Mutating a minibinder against a CYTH domain-containing protein

The target is a CYTH domain-containing protein from Eubacteriales.

Target sequence: MEIERKFLVKSCPSDIEKYSFISMEQTYISTSPTIRLRRENEKFVLTVKGSGLLSREEFELEITKEQYDNLILKRETPFVVKKRYKIPLYDNLVAELDVYDGELKGLKTVEVEFNTESEANGFVSPSWFGEDVTMDRRYKNTSLSIYGIPK

Starting minibinder: RRRRRRKLRKMMDKIEEALESSDDPPEAKAGVLEQLRQIFAQFDEEEDDDDDDDEDVEQLLDIMEDILKVIMEQLEERRRRRRRRRR

The structures and binding effects described here, however plausible, come from computation rather than measurement.

1. The starting design is the first reference. Its Asp56, in the third helix, has no lasting contact with the target. In which direction does predicted affinity move with Asp56→Glu? Result: Nowhere; it stays about level, and the reference stands. Glu56 is also out of contact, although binder Leu36, Gln38 and Phe43 now meet target Phe59, Glu57 and Pro33, respectively. A longer acidic side chain probably matters little this far from the target.

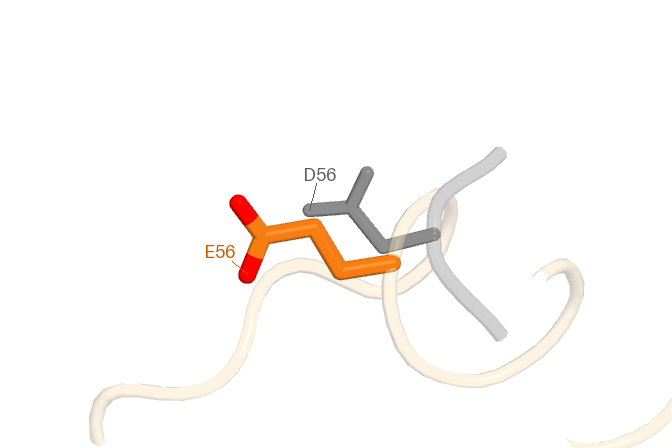
Binder Asp56→Glu, with no target residue near enough to draw; in the close-ups, old side chains are gray, new ones orange and target residues blue. Each close-up shows one of several predicted models, with close polar atoms joined by dashes; the description keeps to bonds found in a majority of the models.

2. Binder Val32, in the second helix, rests on target Phe59, while Ile63, in the third, lies against target Ile29 and Lys74. Is predicted binding lower or higher after Val32→Glu and Ile63→Val together? Result: Higher, and this variant becomes the reference. Glu32 has no steady partner, while the smaller Val63 keeps both of its predecessor's. Binder Leu36 takes up contact with target Phe59 as Gln35 lets go, Ile39 reaches target Glu58, and Gln42 hydrogen-bonds to the backbone of target Ser51. The second helix may be seated better, but neither mutation can be credited alone.

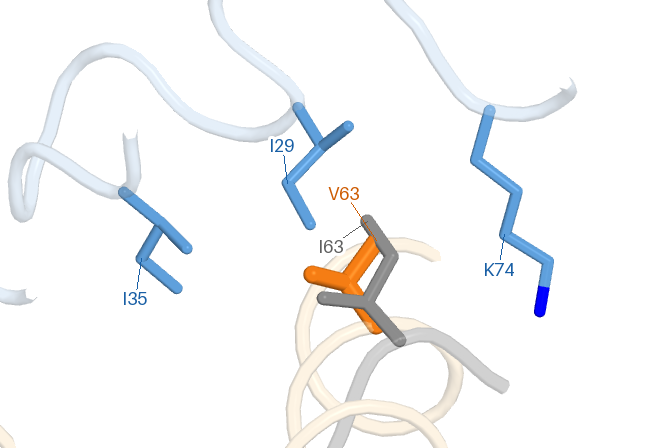
Binder Ile63→Val, shown with target Ile29, Ile35 and Lys74.

3. Binder Asp51 sits in a loop and does not engage the target. Does Asp51→Glu make the modelled binder stickier? Result: No, about equally sticky, so the reference is kept. Glu51 finds no partner either. The swap preserves the negative charge at a site outside the interface, which likely explains the lack of effect.

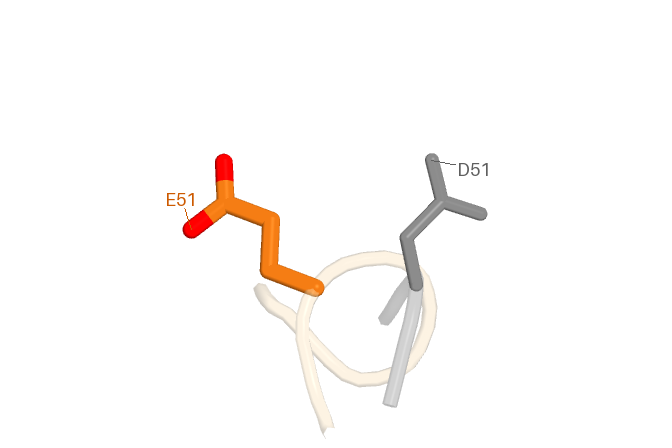
Binder Asp51→Glu, with no target residue within drawing range.

4. Binder Glu32 has no regular partner on the target in the reference. Which way does computed affinity go with Glu32→Ile? Result: Downward, and the mutation is dropped. Ile32 rests on target Phe59 and binder Ile67 gains contact with target Ile29, while Ile39 loses target Glu58. A hydrophobic side chain against an aromatic ring would ordinarily look favorable, so the contacts do not readily explain the decline.

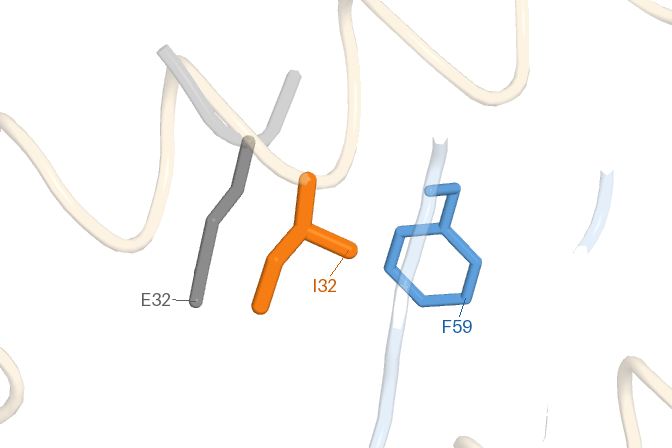
Binder Glu32→Ile, shown with target Phe59.

5. Binder Ile39, in the second helix, nestles against target Val48, Lys49, Gly50, Glu57 and Glu58. Is binding predicted to be lower or higher after Ile39→Gln? Result: Much lower, and the reference stays. The variant cannot be placed on the target with confidence, so its contacts are unknown. Isoleucine probably serves as a nonpolar anchor here, whereas glutamine would bury an amide that needs hydrogen-bond partners.

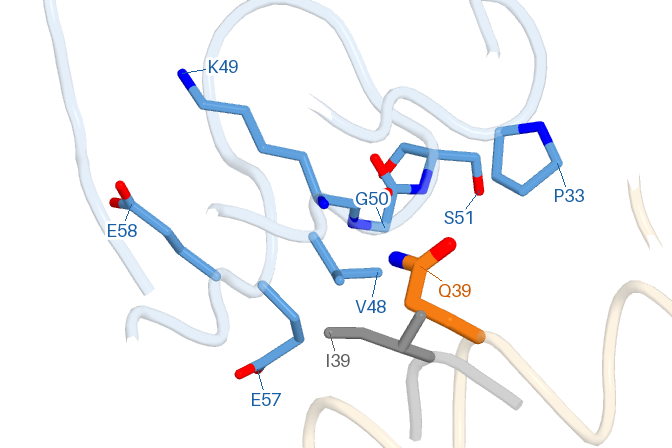
Binder Ile39→Gln, with the variant laid onto the reference pose beside target Pro33, Val48, Lys49, Gly50, Ser51, Glu57 and Glu58.

6. One helical turn along, binder Gln42 touches target Gly50 and hydrogen-bonds to the backbone of target Ser51. Is Gln42→Ser expected to make the binder stickier? Result: No, about equally sticky, and the mutation is not kept. The shorter Ser42 holds neither contact. This suggests that the bond to the target's loop is worth little, perhaps because water can satisfy the same groups.

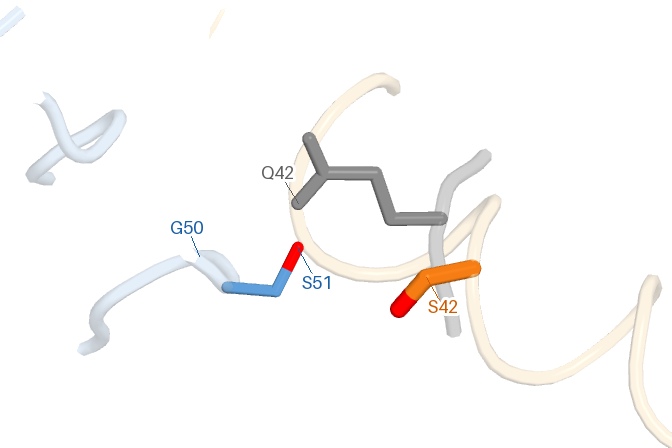
Binder Gln42→Ser, shown with target Gly50 and Ser51.

7. Binder Gln74, in the third helix, leans on target Leu61 and hydrogen-bonds to target Gln67. Where does predicted affinity move with Gln74→Asn? Result: Essentially nowhere, so Gln74 remains. Asn74 keeps both interactions and adds a hydrogen bond to the backbone of target Glu62. The site seems to accept a neutral amide of either length, and the extra bond brings no evident advantage.

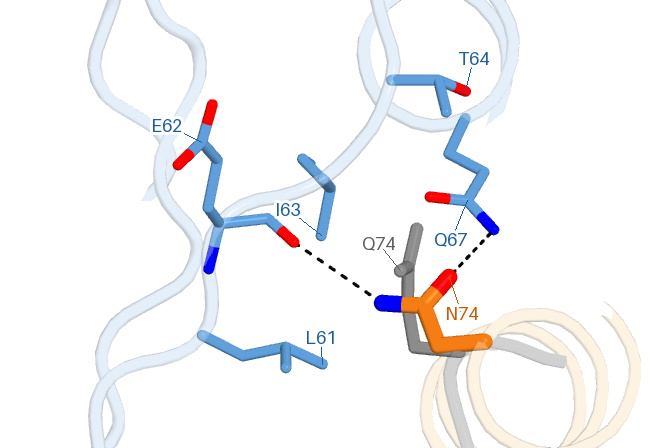
Binder Gln74→Asn, shown with target Leu61, Glu62, Ile63, Thr64 and Gln67.

8. Binder Lys29, in the second helix, makes no sustained contact with the target. Is modelled binding lower or higher after Lys29→Ile? Result: Higher, and this variant is the new reference. The binder's Ile29 settles against target Leu61. Binder Glu32 and Gln74 gain hydrogen bonds to the backbones of target Glu60 and Glu62, respectively, while Gln42 loses its bond to target Ser51. Replacing a flexible, charged side chain with a branched hydrocarbon plausibly helps cover the nonpolar Leu61 and draws the binder against that strand.

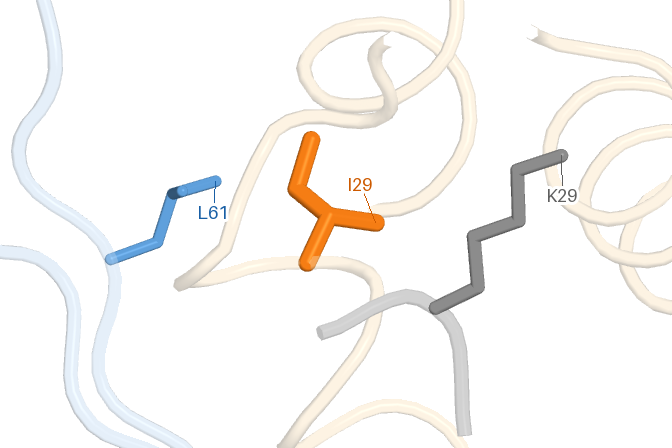
Binder Lys29→Ile beside target Leu61, with the old binder laid onto the new pose.

9. Binder Met11 belongs to the first helix and has no stable contact with the target. Does Met11→Leu make the binder stickier in the prediction? Result: No, less sticky, and Met11 is retained. Leu11 does not engage the target either, yet binder Ile29 leaves target Leu61 and Glu32 loses its bond to the target Glu60 backbone. The effect is presumably indirect, perhaps through the way the binder's helices fit together.

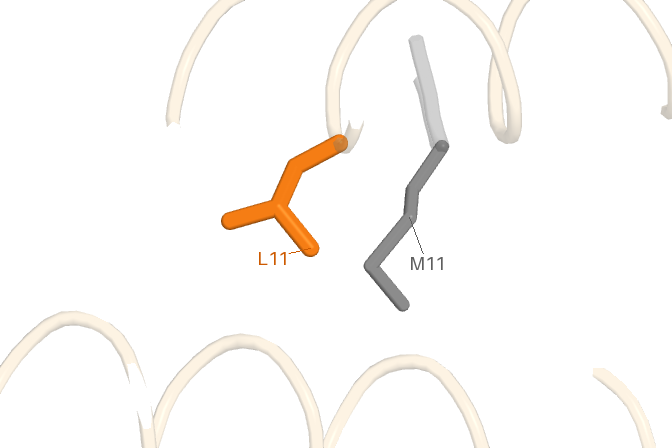
Binder Met11→Leu, with the old binder laid onto the new pose and no target residue close enough to show.

10. Binder Gln74 now touches target Leu61 and hydrogen-bonds to both target Gln67 and the Glu62 backbone. In which direction does computed affinity move with Gln74→Glu? Result: Sharply downward, so the reference holds. Glu74 keeps Leu61 and Gln67 but loses the backbone bond. Binder Ile29 and Glu32 lose their links to target Leu61 and Glu60; new contacts from Ile71 to target Leu46 and Leu61, and a restored bond from Gln42 to target Ser51, do not compensate. Since asparagine is tolerated, charge is the likely problem: a carboxylate cannot donate hydrogen bonds as an amide does, and it sits near the acidic target Glu62.

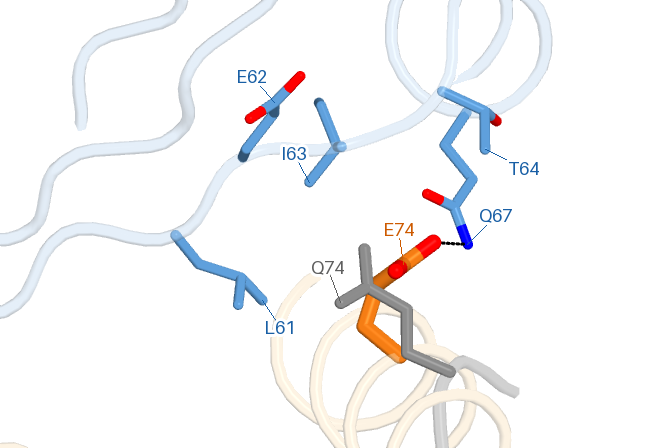
Binder Gln74→Glu, shown with target Leu61, Glu62, Ile63, Thr64 and Gln67.

11. Binder Leu36, in the second helix, lies against target Val48 and Phe59, and Val63 against target Ile29, Ile35 and Lys74. Is predicted binding lower or higher after Leu36→Tyr with Val63→Thr? Result: Far lower, and both mutations are discarded. Tyr36 keeps the same partners, but Thr63 retains only target Ile29, and the binder's own Ile29 comes away from target Leu61. Binder Gln59 gains a hydrogen bond to target Glu76, and Asp66 presses against target Lys74. The bulkier ring, the hydroxyl in a nonpolar patch, or both could be responsible.

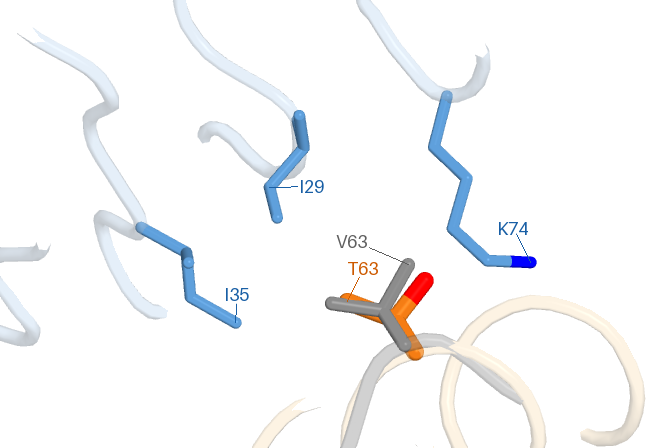
Binder Val63→Thr, shown with target Ile29, Ile35 and Lys74.

12. In the present reference, binder Glu32 touches target Phe59 and hydrogen-bonds to the target Glu60 backbone. Does Glu32→Ile make this binder stickier, as modelled? Result: Yes, stickier, and the variant becomes the reference. The binder shifts on the target, bringing Ile32 against target Val48 and Leu61. Binder Gln35 takes up target Val48 and Phe59 as Leu36 leaves both, Ile39 leaves Val48, and Asp62 meets target Lys74. The same mutation lowers predicted affinity in variant 4, whose sequence differs only in having Lys29. Binder Ile29 and Ile32, a helical turn apart, probably cooperate as one hydrophobic surface over target Leu61.

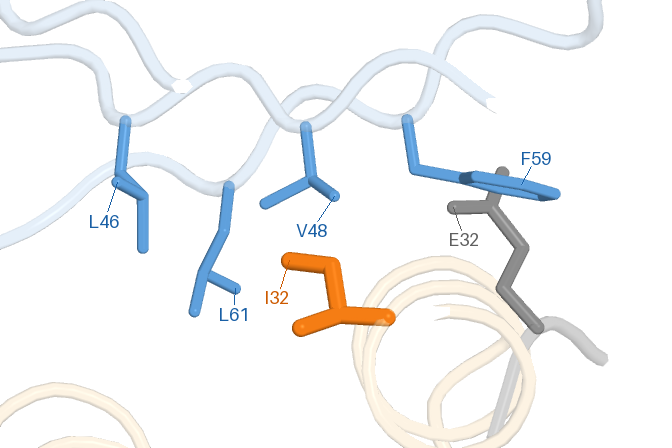
Binder Glu32→Ile beside target Leu46, Val48, Phe59 and Leu61, with the old binder laid onto the new pose.

13. Binder Ala28, early in the second helix, only grazes target Phe59, Glu60 and Leu61. Which way does expected affinity move with Ala28→Pro? Result: Neither way, and the reference is unchanged. Pro28 just brushes Phe59 and Glu60, and binder Ile32 adds contact with target Phe59. Proline is often tolerated near the start of a helix, and this position seems too peripheral to matter much.

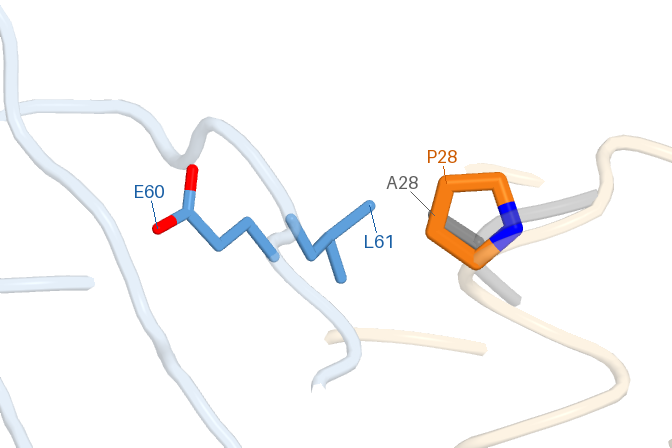
Binder Ala28→Pro, shown with target Glu60 and Leu61.

14. Binder Gly31, in the same helix, makes only glancing contact with target Phe59. Is computed binding lower or higher after Gly31→Trp? Result: Much lower, so Gly31 stays. No reliable bound arrangement emerges for the variant. Glycine may be what lets the helix approach the target so closely, leaving no room for a large indole ring.

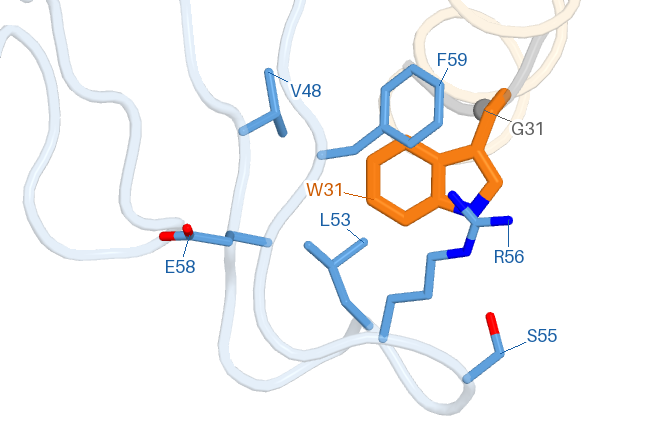
Binder Gly31→Trp, shown with target Val48, Leu53, Ser55, Arg56, Glu58 and Phe59.

15. Binder Ala28 still skims target Phe59, Glu60 and Leu61. Is Ala28→Asp predicted to make the binder stickier? Result: No, about equally sticky, and the reference stands. Asp28 lies against target Leu61, while binder Ile29 and Ile32 both lose that residue and Ile32 gains target Phe59. These changes may offset one another, and a charge at this edge of the interface can probably remain in water.

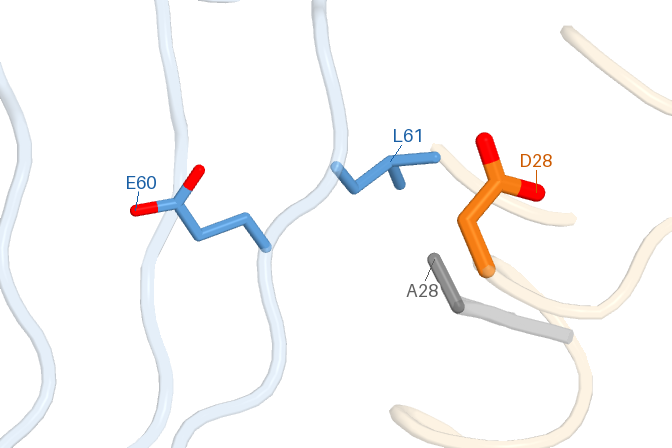
Binder Ala28→Asp, shown with target Glu60 and Leu61.

16. Binder Ile67, in the third helix, rests on target Ile35 and Leu46, while Gln74 touches target Leu61 and hydrogen-bonds to target Gln67 and the Glu62 backbone. Where does predicted affinity go with Ile67→Thr and Gln74→Val together? Result: Downward, and neither is carried forward. Thr67 has only faint contact with target Ile29, Ile35, Leu46 and Leu71. Val74 keeps target Leu61, but its side chain cannot form hydrogen bonds, and binder Ala28 moves against target Phe59. Looser hydrophobic packing and the missing bonds are both plausible causes, and this variant cannot separate them.

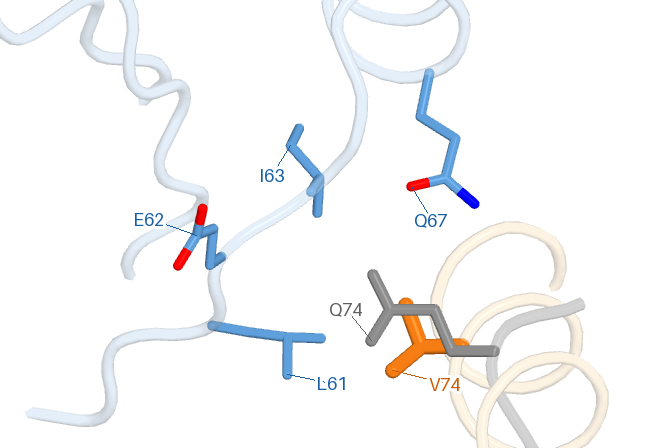
Binder Gln74→Val, shown with target Leu61, Glu62, Ile63 and Gln67.

The best design overall is variant 12, which differs from the start by Lys29→Ile, Val32→Ile (by way of glutamate) and Ile63→Val. It is predicted to bind far better than the starting design, with a confidently modelled interface.

Final minibinder: RRRRRRKLRKMMDKIEEALESSDDPPEAIAGILEQLRQIFAQFDEEEDDDDDDDEDVEQLLDVMEDILKVIMEQLEERRRRRRRRRR

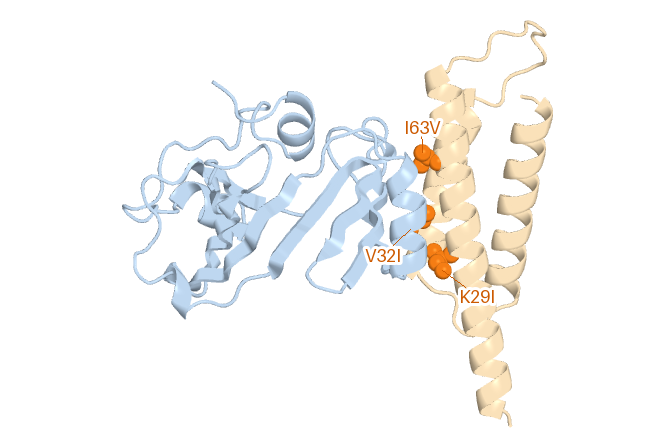
The whole final complex, with the target pale blue, the binder pale orange and the side chains that differ from the start as orange spheres.

For this target, the predictions favor aliphatic side chains laid across its nonpolar strand residues. In the binder's second helix, Ile29 and Ile32 together cover target Leu61 and Val48, with isoleucine at 32 favored only alongside isoleucine at 29. Binder Gln35 lies over target Val48 and Phe59, and Ile39 finishes against target Pro33. In the third helix, Leu60 also meets target Pro33, Val63 meets target Ile29 and Lys74, Ile67 meets target Ile35 and Leu46, and Val70 meets target Gln67 and Leu71.

Polar contacts border this surface. Binder Asp62 and Asp66 flank target Lys74, Asp66 through a salt bridge, and Glu73 hydrogen-bonds to target Gln67, though none of these is tested by mutation. Binder position 74 favors a neutral amide, glutamine or asparagine, that can bond to target Gln67 and the Glu62 backbone. Binder positions 28, 42, 51 and 56 tolerate the substitutions tried.

The predictions argue against a polar amide at binder position 39, great bulk at 31, a negative charge at 74, and leucine in place of Met11, even though that residue lies outside the interface. Tyrosine at 36, threonine at 63 or 67, and valine at 74 appear only in paired mutations, so the case against each is less certain. Keeping Leu36, Val63, Ile67 and Gln74 is the choice the predictions support.